Shaping a minibinder for an actinomycete glutaredoxin

This site on a glutaredoxin from Actinomycetes poses a mixed chemical problem. Leucine, valine and tryptophan offer greasy surface to cover, but they lie among a histidine and charged side chains that need water or a polar partner. A 94-residue minibinder has to accommodate both.

Target sequence: MPESAGTGRAVTLLVRERCHLCDVALAEVREVCGELGVPWSTEDVDADPEQRAEYGDRVPVILVDGVEHGYWKVEPDRLRAALTR

Starting binder: SNYKRFDNVTERDIREFAEYAIRLIGGENGRKMAEAEEKFVEFMMYIVEKYDERYLDDPEENIAAFSRVNGVSNRAAREVGKAFKEMLKRKLAQ

Here is the predicted structure of the unmutated complex.
Amino acid sequence: MPESAGTGRAVTLLVRERCHLCDVALAEVREVCGELGVPWSTEDVDADPEQRAEYGDRVPVILVDGVEHGYWKVEPDRLRAALTR
Amino acid sequence: SNYKRFDNVTERDIREFAEYAIRLIGGENGRKMAEAEEKFVEFMMYIVEKYDERYLDDPEENIAAFSRVNGVSNRAAREVGKAFKEMLKRKLAQ
């Protein structure tokens, strides 16, 4: 994907189908990232056997710039802090 | 109308459940859960906050996965998850 933002921050949420905690986390990530203008996306943990093995018991997983930031619940203030400093 | 939530599940209920589950699985598994007891209580409180009667299979799997991440064996983790689901079912029936 082309590089578009000058800051380089991006959030990826690792999720699974039929996962209510994932739906909750998605709504929270959308809100924080929308507020801050940070791009975000989701990836299905079950589509990659290595991701499934590493993260399958911990979905939803929040990655900031590809590095694990947290899992299970989004903590909005902590996420904001990570994305702004 | 609206789906029934777990508003009648208190922190006291969750702590009592955690102590019950620790004894239920026993041995090293019980010790692992006891070492992480505060994390289990916090996570279960979050689950009851976010879920309602539509999602009883999800909390079962969430607790089993959480147990495995904290070093509980797969069999014991499944037992804790099933017990948690049954506790939630009893609360919905009240």
């Amino acid at each position: 994907m082309p590089e578009s933002a000058g800051t380089g921050r991006a959030v990826t949420l690792l999720v699974r189908e039929r996962c209510h905690l994932c739906d909750v986390a998605l709504a929270e990530v959308r809100e924080v990232c929308g507020e801050l203008g940070v791009p975000w996306s989701t990836e299905d943990v079950d589509a990659d056997p290595e991701q499934r093995a590493e993260y399958g018991d911990r979905v939803p997983v929040i990655l900031v710039d590809g590095v694990e930031h947290g899992y299970w619940k989004v903590e909005p203030d902590r996420l904001r802090a990570a994305l702004t400093r | 109308s609206n789906y029934k939530r777990f508003d009648n599940v208190t922190e006291r209920d969750i702590r009592e459940f955690a102590e019950y589950a620790i004894r239920l699985i026993g041995g090293e598994n019980g010790r692992k859960m006891a070492e992480a007891e505060e994390k289990f209580v916090e996570f279960m409180m979050y689950i009851v906050e976010k879920y309602d009667e539509r999602y009883l299979d999800d909390p079962e799997e969430n607790i089993a996965a959480f147990s495995r991440v904290n070093g509980v064996s797969n069999r014991a983790a499944r037992e804790v998850g099933k017990a948690f689901k049954e506790m939630l079912k009893r609360k919905l029936a009240q």

Nothing here is measured: every structure and every effect on binding is a prediction. Each round mutates the parent, the best design so far, and residues belong to the binder unless identified as the target's.

Q: If Y46K+A65N were adopted, would it be worth keeping?

A: No, predicted binding declines sharply. In the parent, Tyr46 on helix 2 lies against target Leu21 and Lys73, and Ala65 on helix 3 meets target Asp57. The variant cannot be placed reliably. Trading a ring for a positive charge near the target's lysine may hurt, but either mutation could be responsible.

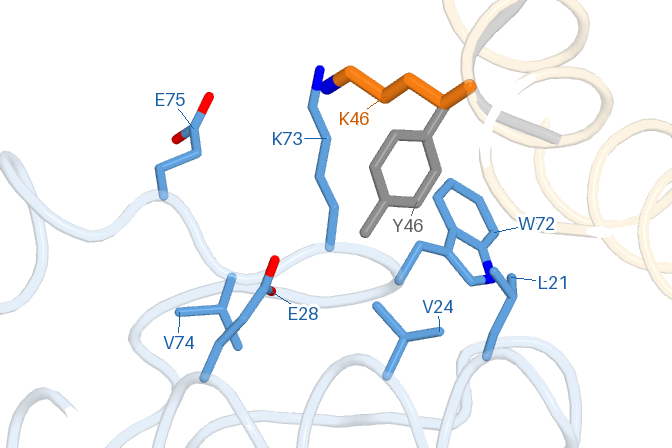
Y46K overlaid on the parent's pose near target Leu21 and Lys73, with the old side chain gray, the new one orange and target residues blue. Only one of the repeated predictions is pictured each time, with dashes for its possible hydrogen bonds; some don't hold up in repeat predictions, and the text doesn't count them.

Q: Is R68P likely to strengthen binding?

A: No, it is predicted to weaken it greatly. Arg68 forms a salt bridge with target Asp57, and with proline no dependable binding arrangement emerges. Proline removes the charge and probably also distorts helix 3.

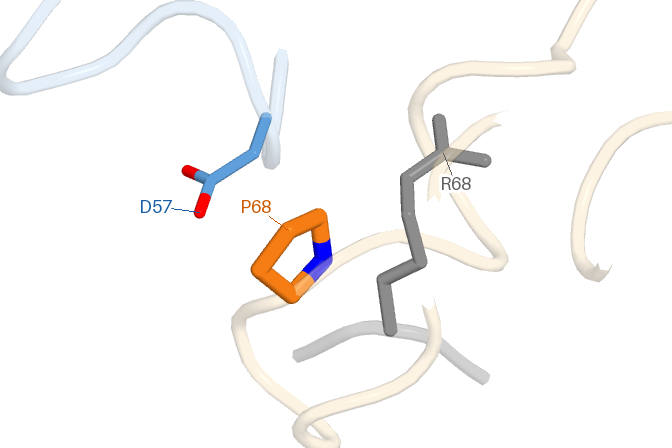
R68P beside target Asp57.

Q: Would you expect R68S+V69L to loosen the binder's hold?

A: Yes, the modelled hold loosens greatly. Ser68 loses the salt bridge. Val69, next along helix 3, nestles against target Asp57, Arg58 and Trp72, whereas Leu69 reaches only the aspartate, which Ala65 no longer touches. The two mutations' shares of the loss cannot be separated.

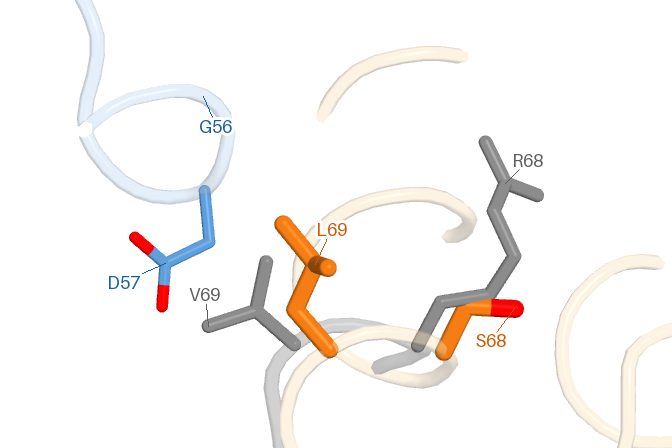
R68S+V69L near target Gly56 and Asp57, with the parent overlaid on the new pose.

Q: Is Y46F an upgrade or a downgrade?

A: A large predicted downgrade. Phe46 keeps the tyrosine's contacts with target Leu21 and Lys73 and adds target Trp72, but the binder sits differently. The hydroxyl may help favor the original orientation, though the contacts do not show how.

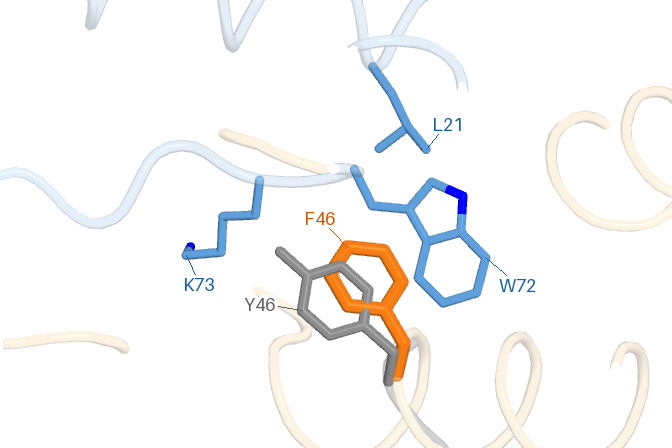
Y46F near target Leu21, Trp72 and Lys73, with the parent overlaid on the new pose.

Q: Hypothetically, would F43W+Y46R make binding worse or better?

A: Much worse, by prediction. Phe43 on helix 2 covers target Leu21 and Trp72, and Tyr46 shares that leucine. The variant finds no convincing fit, perhaps because extra bulk, a new charge or both disrupt this aromatic cover.

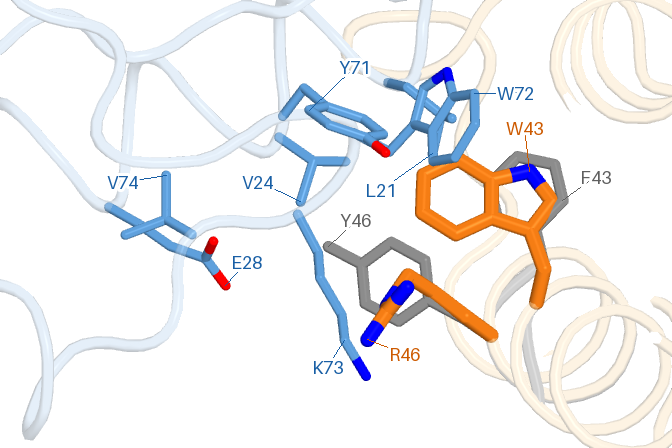
F43W+Y46R overlaid on the parent's pose near target Leu21, Trp72 and Lys73.

Q: Can I order F66W without worrying about losing binding?

A: Yes, binding is predicted to improve, and this variant becomes the parent. Like Phe66, Trp66 on helix 3 rests against target Trp72, although Phe43 loses touch with target Leu21. The broader ring may pack better in this background, but no new partner explains the gain.

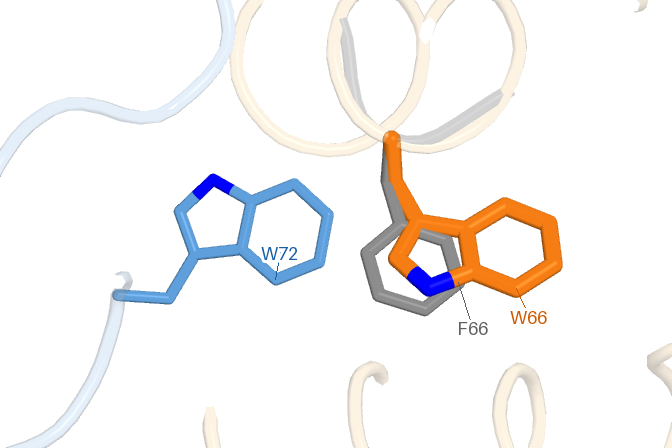
F66W beside target Trp72.

Q: Would D58A be worth keeping?

A: No, computed binding declines. Asp58 on helix 3 hydrogen-bonds to the backbone of target His20, while Ala58 makes no lasting contact. Losing the hydrogen-bond acceptor is the likely cost.

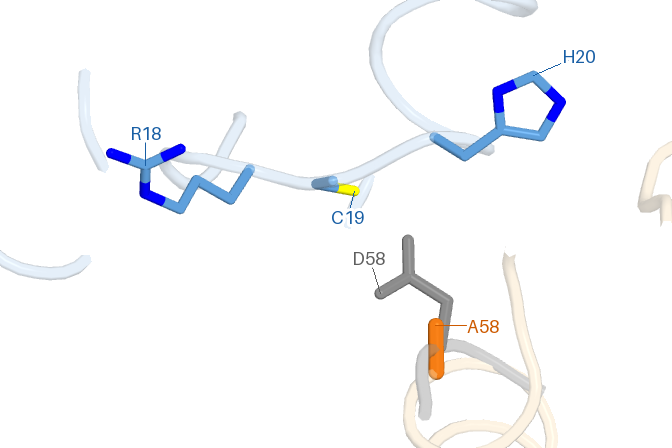
D58A near target Arg18, Cys19 and His20.

Q: Is K50F likely to strengthen binding?

A: No, weaker binding is expected. Both side chains at this helix 2 position touch target Val24, and the backbone hydrogen bond to target His20 survives. However, Ile47 loses contact with target Leu21, suggesting that the ring disturbs nearby packing. Glu61 also moves away from the like-charged target Asp57, apparently without compensating.

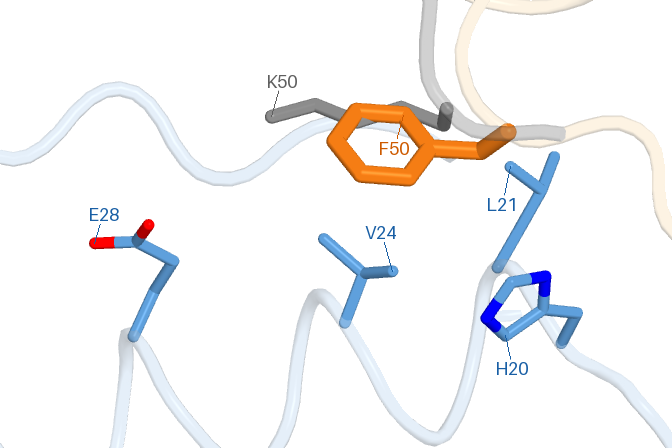
K50F near target His20, Leu21 and Val24.

Q: Would you expect I47E+V69E to loosen the hold?

A: Yes, the predicted hold is far looser, with no trustworthy placement. In the parent, Ile47 on helix 2 touches target Leu21, and Val69 meets target Asp57, Arg58 and Trp72. Burying carboxylates at these spots is probably costly, especially beside an aspartate, though neither mutation is tested alone.

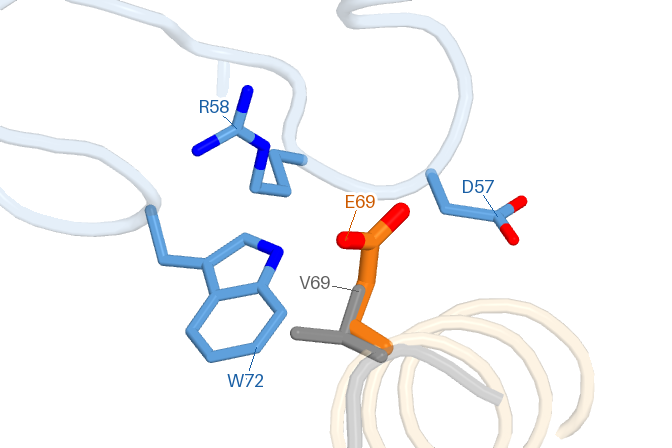
V69E overlaid on the parent's pose near target Asp57, Arg58 and Trp72.

Q: Is Y55Q+V69M an upgrade or a downgrade?

A: A steep downgrade in predicted binding, and the complex becomes uncertain. Glutamine removes the loop ring that leans on target His20, while methionine puts a longer chain where valine fits against target Asp57, Arg58 and Trp72. Either change could spoil the fit.

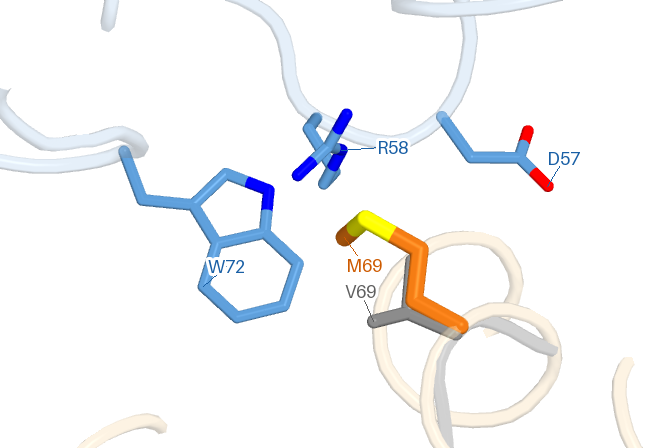
V69M overlaid on the parent's pose near target Asp57, Arg58 and Trp72.

Q: Hypothetically, would A65I make binding worse or better?

A: Far worse, as modelled. Ala65 presents only a methyl group to target Asp57, and with isoleucine the binder has no well-defined seat. A branched, greasy side chain may crowd that charged residue.

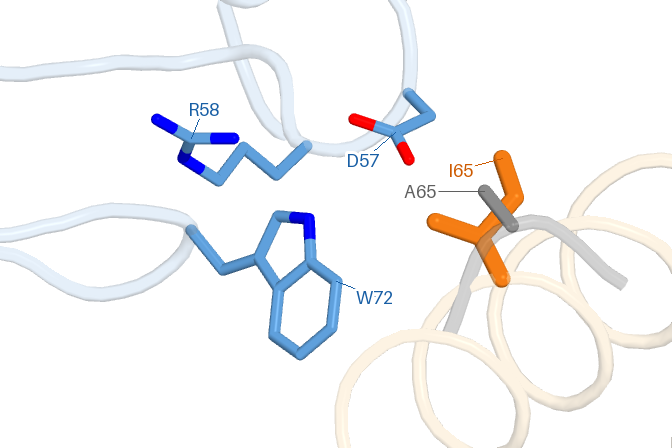
A65I near target Asp57, Arg58 and Trp72.

Q: Can I order A65R without losing binding?

A: No, predicted binding drops sharply. Arg65 keeps alanine's contact with target Asp57 and adds a salt bridge to it, but also approaches the positive target Arg16. Elsewhere, Phe43 regains target Leu21 and Glu61 leaves target Asp57. Repulsion or bulk seems to outweigh these apparent gains.

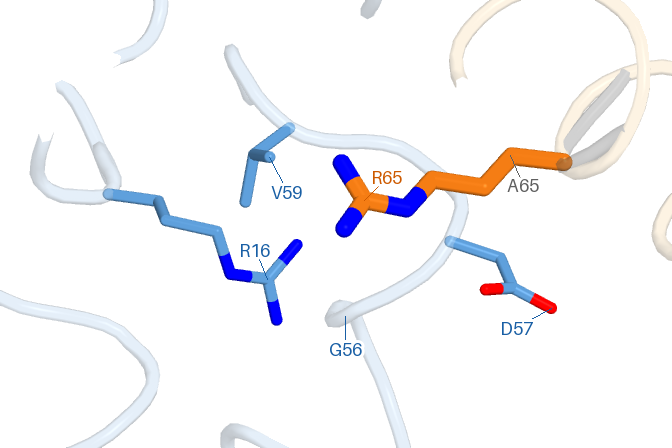
A65R near target Arg16 and Asp57.

Q: If A65G were adopted, would it be worth keeping?

A: No, computed binding declines steeply. Gly65 only grazes target Asp57, although Tyr51 gains a hydrogen bond to the backbone of target Leu21 and Glu61 moves clear of the aspartate. Alanine's methyl probably supplies both packing and helix stability that glycine lacks.

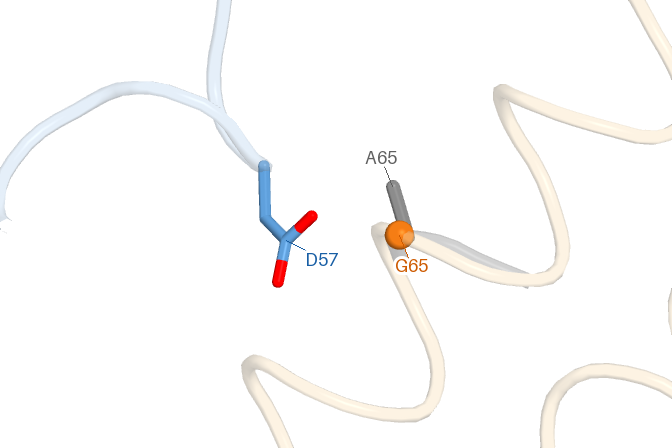
A65G beside target Asp57.

Q: Is N62L+A65N likely to strengthen binding?

A: No, it is predicted to weaken it greatly. Both helix 3 positions keep their partners, target Leu21 and Asp57 respectively, but Ile47 loses the former and Val69 the latter. Tyr51 again gains its hydrogen bond, and Glu61 avoids the like charge. Crowding at position 65 would fit earlier rounds, though Leu62 may contribute.

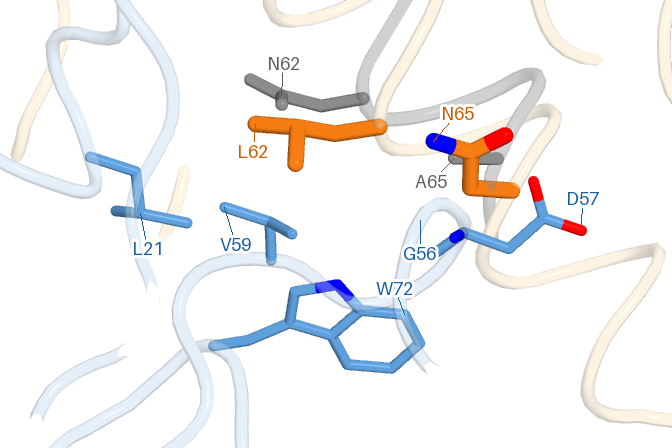
N62L+A65N near target Leu21, Asp57 and Trp72.

Q: Would you expect Y46I+W66Q to loosen the hold?

A: Yes, the modelled hold loosens greatly, leaving no credible docking arrangement. The pair removes Tyr46's ring from target Leu21 and Lys73 and Trp66's from target Trp72. Lost aromatic packing at either position is a plausible cause.

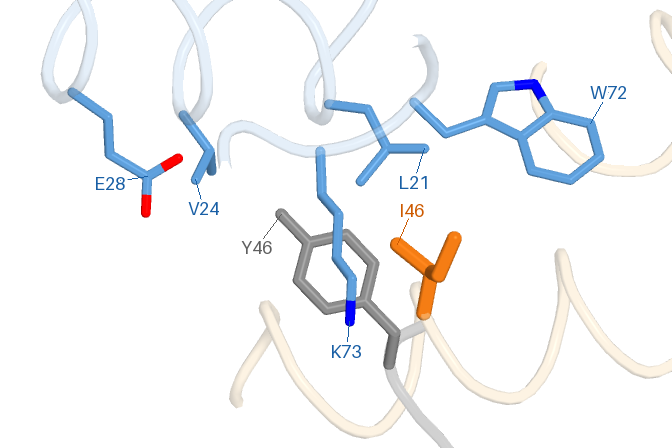
Y46I near target Leu21, Trp72 and Lys73.

Q: Is Y51W an upgrade or a downgrade?

A: A large predicted downgrade. Either ring at this loop position touches target His20 and Leu21, but with tryptophan, Ile47 loses that leucine and Phe43 gains it. The bigger ring may shift helix 2, though the contacts hardly explain so large a drop.

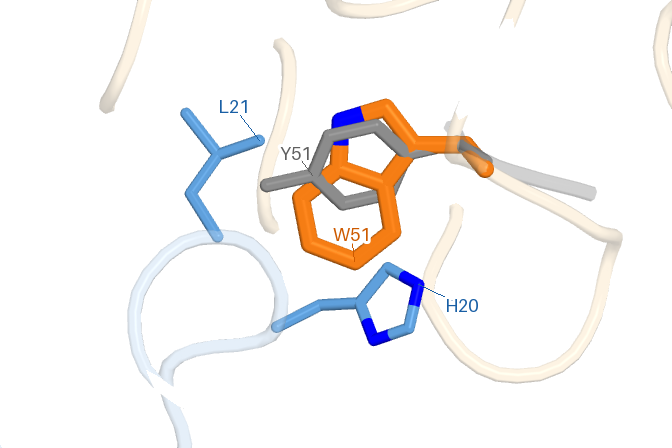
Y51W beside target His20 and Leu21.

Q: Hypothetically, would K50V+D58E make binding worse or better?

A: Better, by prediction, and both mutations join Trp66 in the parent. Val50 preserves lysine's contact with target Val24 and the backbone hydrogen bond to target His20. Glu58 retains aspartate's bond to that histidine's backbone and also reaches target Cys19, while Tyr51 gains a hydrogen bond to the backbone of target Leu21. The longer acid and the compact nonpolar valine may both help, but neither is tested alone.

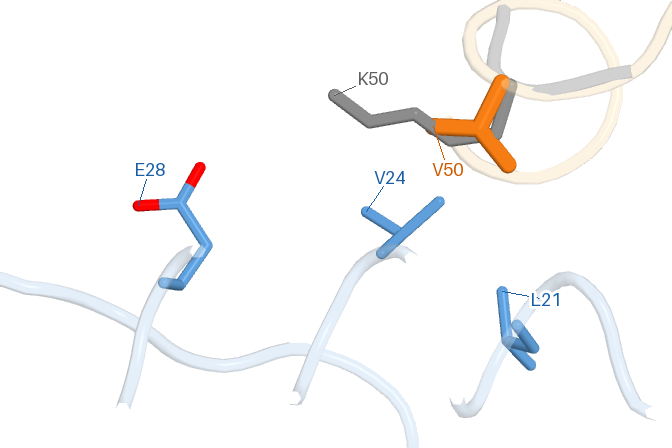
K50V near target Leu21, Val24 and Glu28.

Q: Can I order W66F without worrying about losing binding?

A: Yes, binding is expected to improve, and the mutation is kept. Phe66 still lies against target Trp72, and Val69 picks up contact with target Arg58. This reverses an earlier favorable swap, so the preferred ring may depend on positions 50 and 58, though the contacts do not establish why.

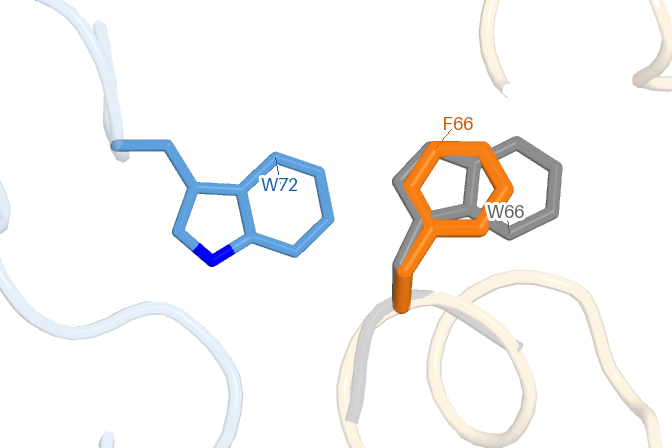
W66F beside target Trp72.

The best design overall differs from the start only by K50V+D58E. It is predicted to bind far better, with a confidently modelled interface.

Final binder: SNYKRFDNVTERDIREFAEYAIRLIGGENGRKMAEAEEKFVEFMMYIVEVYDERYLDEPEENIAAFSRVNGVSNRAAREVGKAFKEMLKRKLAQ

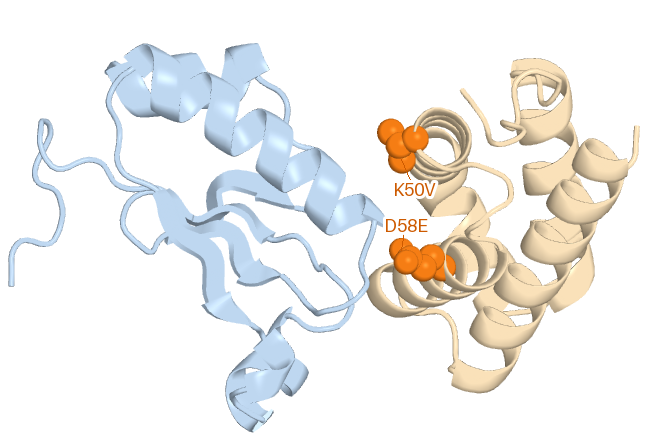
The whole final complex, with the target pale blue, the binder pale orange and the side chains changed by K50V+D58E as orange spheres.

The predictions favor a binder that covers target Leu21 and Trp72 with aromatic and aliphatic side chains: Phe43, Tyr46, Ile47 and a ring at 66, preferably phenylalanine in the final background. Around target His20, they favor Tyr51 and Tyr55, with Val50 against target Val24 and an acid at 58 to accept a backbone hydrogen bond. Glutamate there does best, in combination with the valine. At target Asp57, they favor small Ala65, positive Arg68 and compact Val69.

They argue against growing or shrinking Ala65, putting proline at 68, removing the acid at 58 or placing phenylalanine at 50. Charges in the nonpolar patch and longer side chains at 69 also fare badly, though that evidence comes from paired mutations. Even aromatic swaps at 46 and 51 are costly, so neither a similar side chain nor an extra contact guarantees better predicted binding.